Substitutions in a minibinder for pyridoxamine 5'-phosphate oxidase

A tyrosine sits in a loop of the target, with a phenylalanine close by on one side and a leucine on the other, offering both an aromatic ring and a hydroxyl group to a partner. The target is pyridoxamine 5'-phosphate oxidase from an unclassified member of the Paracoccaceae, possibly just one domain of it, and the binder is a helical protein of 69 residues. Every structure and effect on binding described here is a computed estimate, and none has been measured.

Target sequence: MNISLPKLLDQAWSLLEEGQADGQSPFRLMSLATVDREGQPQARHVVLRGVDRAGENLEFHTDIGSSKCAELQANPQAQLLFWDPDRAIQLRLHARIALRQDAHRDAQWQNVPGPSQIAYGKTPRTGLAIRDAFAYALTPSKSQFMVCSCAVQKLEVLSLKKQHFRAVFQADDRWAGTWLSP

Starting binder sequence: MDIDLMYLNMLKEQAKNTVRYYKEKGDEELYKQQKQILKDLLEEIREYKIKHGYSEEAVMETLEEKKRI

Computed backbone of the complex, before any changes:
Amino acid sequence: MNISLPKLLDQAWSLLEEGQADGQSPFRLMSLATVDREGQPQARHVVLRGVDRAGENLEFHTDIGSSKCAELQANPQAQLLFWDPDRAIQLRLHARIALRQDAHRDAQWQNVPGPSQIAYGKTPRTGLAIRDAFAYALTPSKSQFMVCSCAVQKLEVLSLKKQHFRAVFQADDRWAGTWLSP
Amino acid sequence: MDIDLMYLNMLKEQAKNTVRYYKEKGDEELYKQQKQILKDLLEEIREYKIKHGYSEEAVMETLEEKKRI
Repeated sequence: MNISLPKLLDQAWSLLEEGQADGQSPFRLMSLATVDREGQPQARHVVLRGVDRAGENLEFHTDIGSSKCAELQANPQAQLLFWDPDRAIQLRLHARIALRQDAHRDAQWQNVPGPSQIAYGKTPRTGLAIRDAFAYALTPSKSQFMVCSCAVQKLEVLSLKKQHFRAVFQADDRWAGTWLSP
Repeated sequence: MDIDLMYLNMLKEQAKNTVRYYKEKGDEELYKQQKQILKDLLEEIREYKIKHGYSEEAVMETLEEKKRI
């Protein structure tokens, strides 16, 4: 059975959609790499909250006071890394990330369960120095809630099982794709 | 692994830490506020476990933790 570039791209998007739909999917948790003001790479995990295949867009949520928000405001270029250990598939996405505080952000805030809203808002604000390890209070605030819209520009698939293959898909070539040496 | 439940448990642990901190500091107003947050989170976790088919034992564990708050 021959694997094709169109089928592989379809599989990659289907795995991303599974990550949005199923909290047990390994794609629910992704790594985000950014570049800080000094040109240093920065990375952390974020939770995949939205996938819009037709719009070629992913979404995650964060606190506006976080360092990733400042980094993305200065340089919106980022990488998103996904790993599925059972399928032995890695996705690497290059994305341009926009920070949103519009009507869409407002709608997404309403979808956060009330108690979980504490993820967004601390006193003092996220990132500020504190005297003791726990000298902060949980003070949920919509004004701290940031929606990050990730416009996918490039998607690389690496399969590590017995059939090792690698491919790259780009918006510039209308996602036709190219096989790469793995 | 249930990433959504792991995330909820991480939020719960933050609330447990702030409750302990403000109880120790004697800040009654913040202690009560953080304690209410912890109670609400435990209820959300209990409801999540019920909705997602966790065992009766797992659900009762969360209920008993909430009662101890």

That tyrosine is the target's Y136. In the starting model, the binder's first helix runs from target residues G23 and R28, past I118, to F134 and Y136. Its second helix lies along the target's A137, L138 and P115. Substitutions are always in the binder, and each mutant is compared with the reference, the best design up to that point.

The first mutant combines Y7E and E57D, and it is predicted to come out level with the reference. Y7, in the first helix, only grazes the target's V47, R49, A119 and Y120, whereas glutamate forms a salt bridge with R49. Position 57, in the third helix, has no lasting contact in either form. The new charge pair may only repay the cost of taking those groups out of water. Neither substitution is kept.

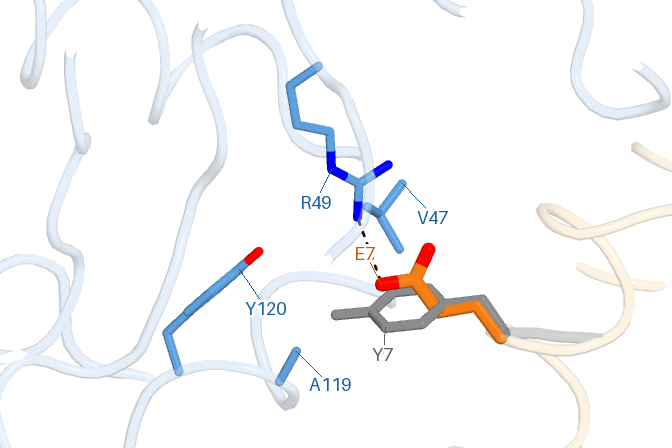
Y7E beside target residues V47, R49, A119 and Y120, with the old side chain gray, the new one orange and the target's residues blue. Each close-up shows one of several predicted models, with close polar atoms joined by dashes; the description keeps to bonds found in a majority of the models.

L11I weakens predicted binding. Leucine at this first-helix position rests against the target's S116, I118 and A119, and isoleucine retains I118 and A119 but loses S116. The two are the same size, but isoleucine branches next to the backbone, which probably fits this surface less well. L11 stays.

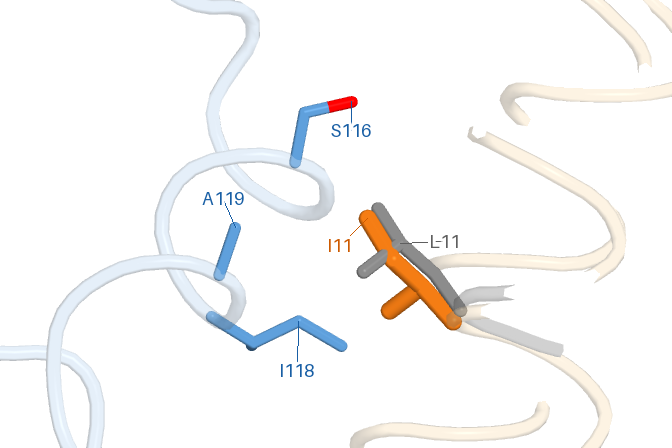
L11I with target residues S116, I118 and A119.

With T18L, computed binding is flat against the reference. Threonine, further along the first helix, touches only the target's Y136, while leucine spreads across F134, Y136 and L138. The binder's Q14 also gains contact with L138 and Y136, including a hydrogen bond to the latter. However, the binder's Q34 loses its hold on A137 and L138, backbone hydrogen bond included, so the gains and losses may cancel. The reference is unchanged.

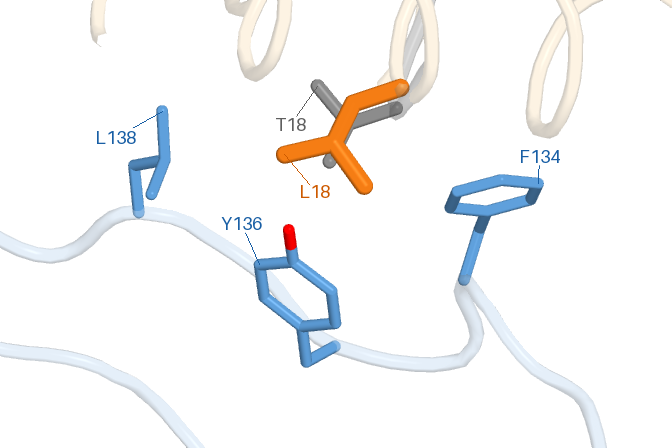
T18L with target residues F134, Y136 and L138.

In the modelled complex, the I3V mutant binds about as favorably as the reference. At the start of the first helix, either residue leans on the target's R28 and L29 and makes a backbone-to-backbone hydrogen bond with G23, which suggests that isoleucine's extra carbon is dispensable. Elsewhere, binder Y22 loses its hydrogen bond to the Y136 backbone and binder L41 loses I118, at no evident cost. I3 is retained.

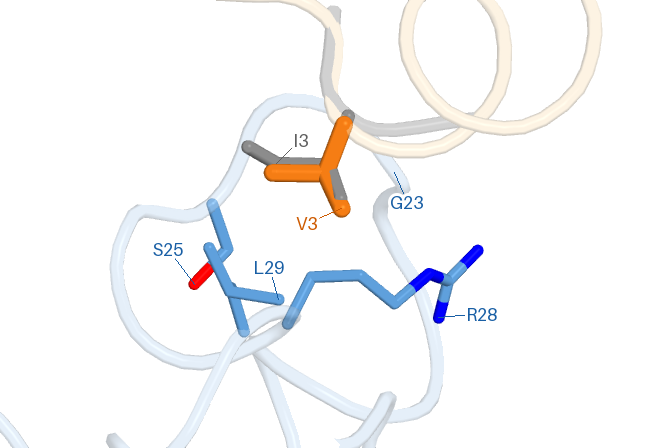
I3V with target residues G23, S25, R28 and L29.

If Y7F and Q14H are tested together, the mutant should fall behind the reference. Phenylalanine at position 7 settles against the target's A119, which tyrosine only brushed. Histidine at position 14 remains as loosely associated with the target's K122, Y136 and L138 as glutamine was. These contacts do not explain the decline, and neither substitution can be singled out. Both are dropped.

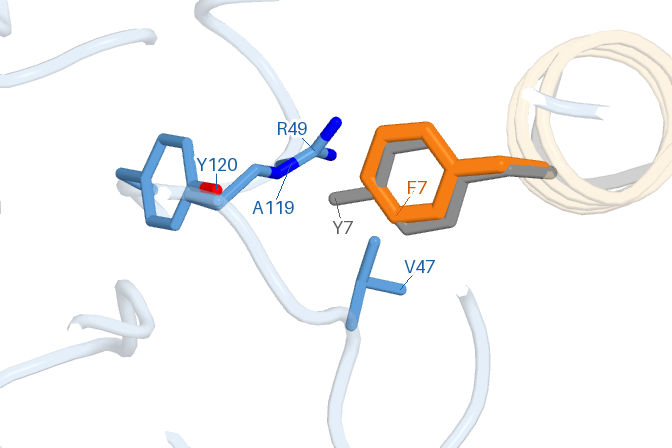
Y7F with target residues V47, R49, A119 and Y120.

The pair D2G and L41W is predicted to weaken binding. In the binder's opening loop, glycine gives up most of the contact that D2 has with the target's Q24. In the second helix, L41 covers the target's P115 and I118, but tryptophan engages only I118. Binder Q14 gains L138, while I3 loses L29 and L11 loses S116. A looser chain end, an oversized ring or both could be responsible, and the pair is discarded.

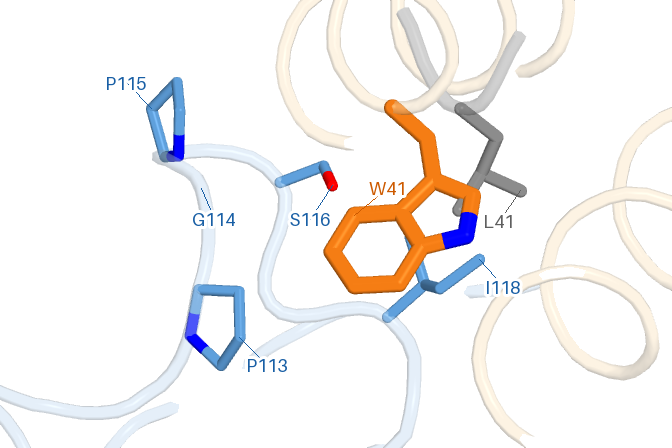
L41W with target residues P113, G114, P115, S116 and I118.

For D4T with L41D, predicted binding is sharply down. In the reference, D4 of the first helix touches the target's G23 and forms a salt bridge with R28. Threonine cannot supply that charge, and aspartate at position 41 would bring a charge to the nonpolar P115 and I118. Either could be costly, but the mutant cannot be placed reliably on the target, so its contacts are unknown. It is set aside.

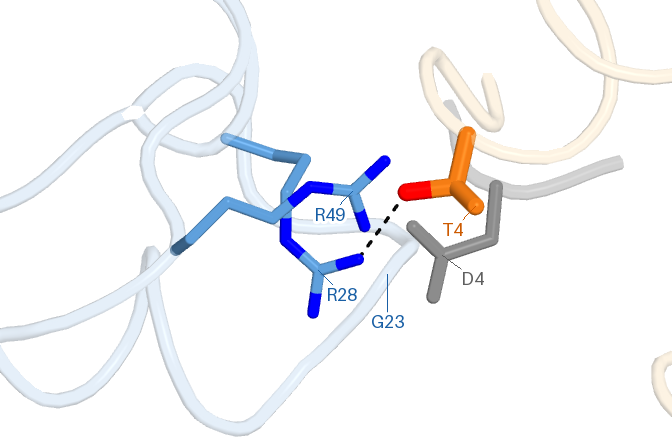
D4T with target residues G23, R28 and R49.

The D2E mutant binds less favorably than the reference in the model. Glutamate keeps the contact with the target's Q24 and adds a hydrogen bond to it, and binder D4 gains a backbone hydrogen bond with G23. Far along the helix, though, binder K25 comes close to the target's R131. Repulsion between these positive charges might outweigh the new bonds, although the link to position 2 is unclear. D2 stays.

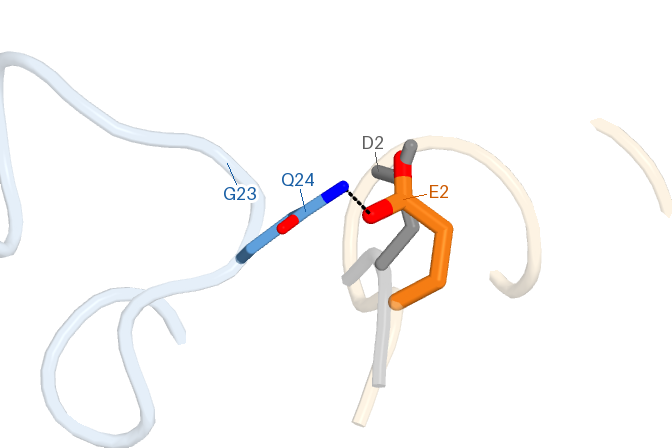
D2E with target residues G23 and Q24.

If I37N is tested, it should come out ahead of the reference. Isoleucine in the second helix makes nonpolar contact with the target's I118 and L138. Asparagine still touches I118 and now hydrogen bonds to the backbone of L138, while binder Q33 gains a hydrogen bond to T139. Binder L11 loses I118, and Q34 loses some contact with L138. L138 lies in a strand, and an amide probably satisfies its available backbone in a way that a hydrocarbon cannot. This mutant becomes the reference.

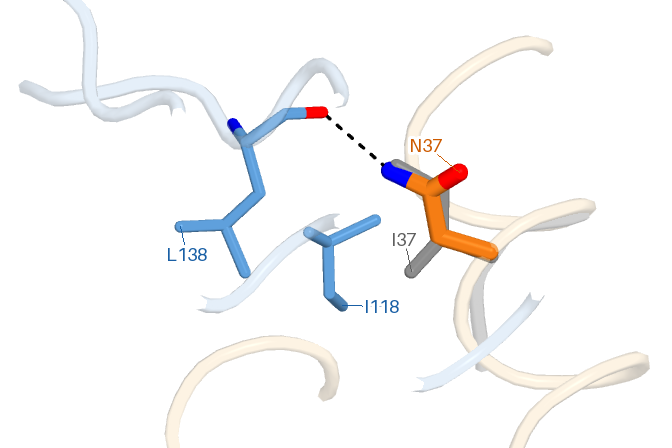
I37N with target residues I118 and L138.

Together, R20Q and E44D greatly weaken predicted binding. R20, in the first helix, only skims the target's F134, and glutamine makes no lasting contact. E44, in the second helix, lies against the target's P113 and P115 and hydrogen bonds to both the side chain and backbone of S116. Aspartate, one carbon shorter, hardly reaches S116, and the bond from binder Q33 to T139 also disappears. Lost reach at position 44 is a plausible cause, though R20Q may contribute. Neither is kept.

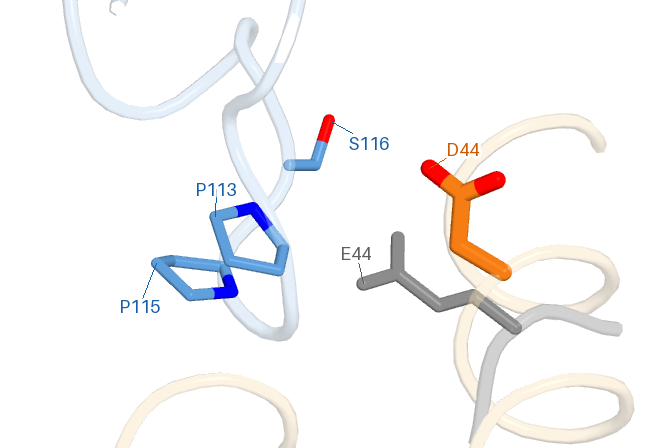
E44D with target residues P113, P115 and S116.

With D40N, computed binding holds steady. Aspartate and asparagine have similar shapes, and both rest on the target's P115 from the second helix. Proline offers no charged partner, so the charge at this position seems to matter little. The reference keeps D40.

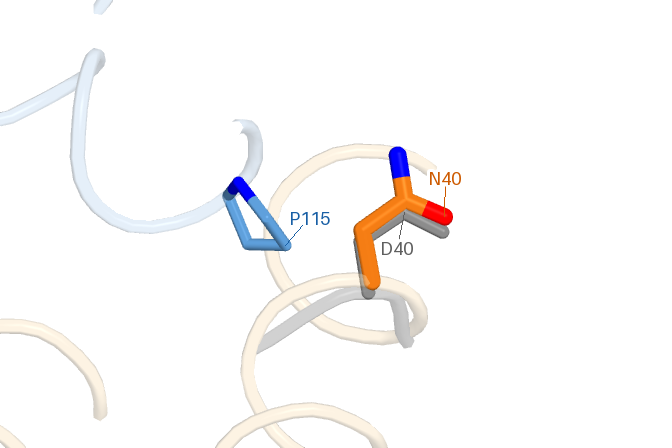
D40N with target residue P115.

In the modelled complex, the L41I mutant binds about as well as the reference. Isoleucine maintains contact with the target's P115 but lets go of I118. A medium-sized nonpolar side chain against the proline appears sufficient here, and the branching that is disfavored at position 11 is tolerated. L41 remains.

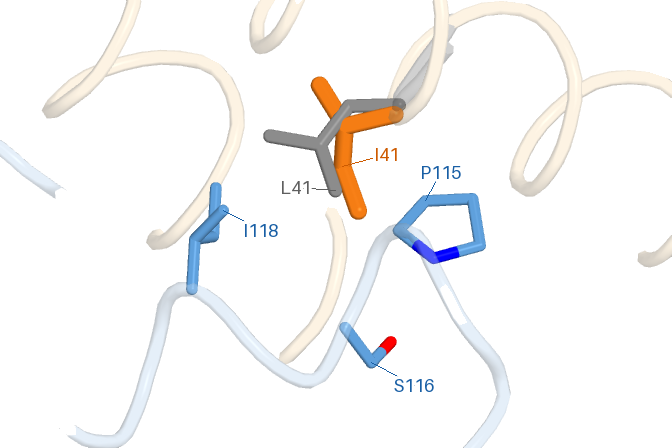
L41I with target residues P115, S116 and I118.

If A15L is tested, it should rank above the reference. Alanine, in the middle of the first helix, scarcely reaches the target's L138, whereas leucine extends to I118. Binder Q14 gains contact with L138, L11 loses S116, and Q33 trades its hydrogen bond with T139 for simple contact. The larger side chain probably fills spare room between the target's hydrophobic residues. A15L joins I37N in the new reference.

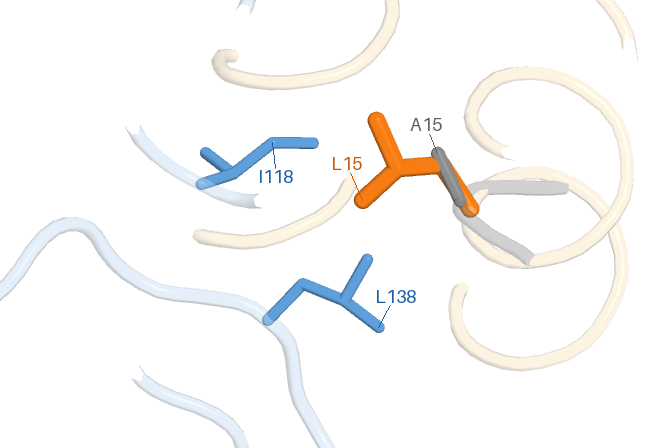
A15L with target residues I118 and L138.

Combining T18L and Y22W strengthens predicted binding. Leucine again spans the target's F134, Y136 and L138. Tryptophan, late in the first helix, preserves tyrosine's contact with Y136 and its hydrogen bond to that residue's backbone, and also covers A135. Binder Y7 gains L29 and V47, L11 regains I118, and Q33 leaves T139. Broader coverage of the aromatic loop is a likely reason for the gain. T18L alone was neutral, but on an earlier reference, so the credit cannot go to Y22W alone. Both are carried forward.

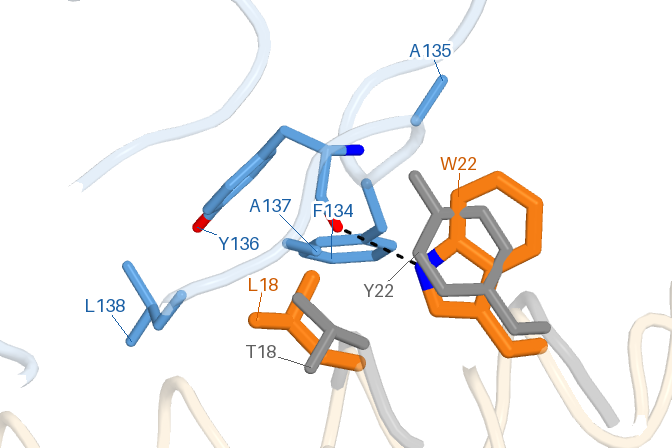
Y22W and T18L with target residues F134, A135, Y136, A137 and L138.

For M1K with L18F, predicted binding is far below the reference. At the binder's tip, lysine is as marginal to the target's G23 and Q24 as methionine was. Phenylalanine at position 18 retains Y136 and L138 but loses F134. Its rigid ring may fit poorly where threonine and leucine are both accommodated, but this modest contact change does not fully explain so large a drop, and M1K may play a part. Both are rejected.

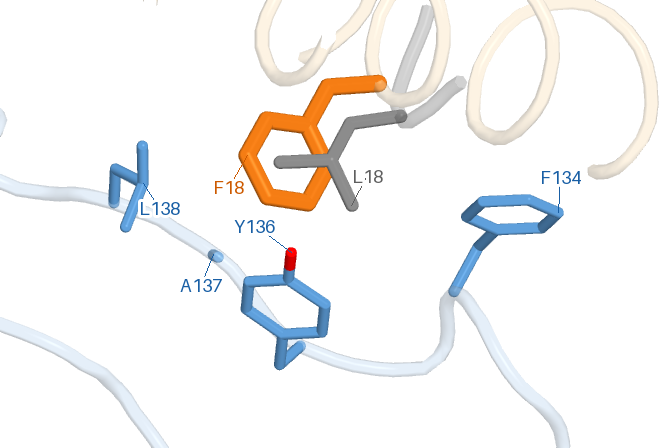
L18F with target residues F134, Y136, A137 and L138.

The E44T mutant binds less favorably than the reference in the model. Threonine touches the target's P115 but loses P113 and the hydrogen bonds to S116. Binder L41 also loses P115, while L18 gains A137. As with aspartate, the side chain seems too short to do glutamate's work, and this time the substitution is made alone. E44 stays.

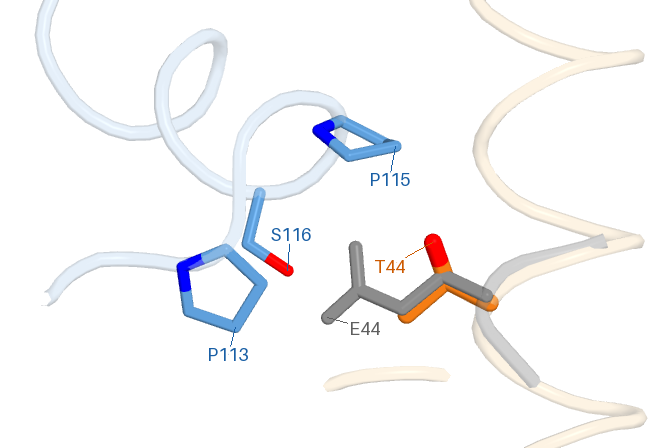
E44T with target residues P113, P115 and S116.

The best design overall carries A15L, T18L, Y22W and I37N. It is predicted to bind far better than the starting design, and its interface is modelled with confidence.

Final binder sequence: MDIDLMYLNMLKEQLKNLVRYWKEKGDEELYKQQKQNLKDLLEEIREYKIKHGYSEEAVMETLEEKKRI

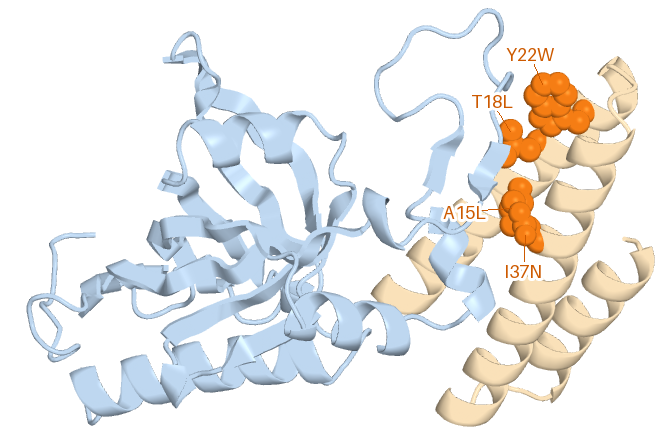
The final complex, with the target pale blue, the binder pale orange and the side chains that differ from the start shown as orange spheres.

The predictions favor a binder that covers the target's I118, F134, Y136 and L138 with well-fitted nonpolar side chains. Leucines at binder positions 11, 15 and 18 serve this purpose, with tryptophan at 22 over A135 and Y136, and leucine or isoleucine at 41 against P115. Around them, the favored polar groups are those that reach a specific partner: asparagine at 37 for the L138 backbone and glutamate at 44 for S116. The final model also has binder Q34 bonded to the L138 backbone, Q14 to Y136, Y21 and K25 paired with D132, and D4 with R28, though none of these was tested alone. Positions 3 and 40 accept the conservative substitutions tried.

The predictions argue against shortening E44, putting isoleucine at 11 or lengthening D2. With less certainty, since each came with a second substitution, they also discourage phenylalanine at 18, tryptophan or aspartate at 41, and removing the charge at 4. An added hydrogen bond or salt bridge does not by itself ensure better predicted binding, so each is best judged alongside what the rest of the interface gives up.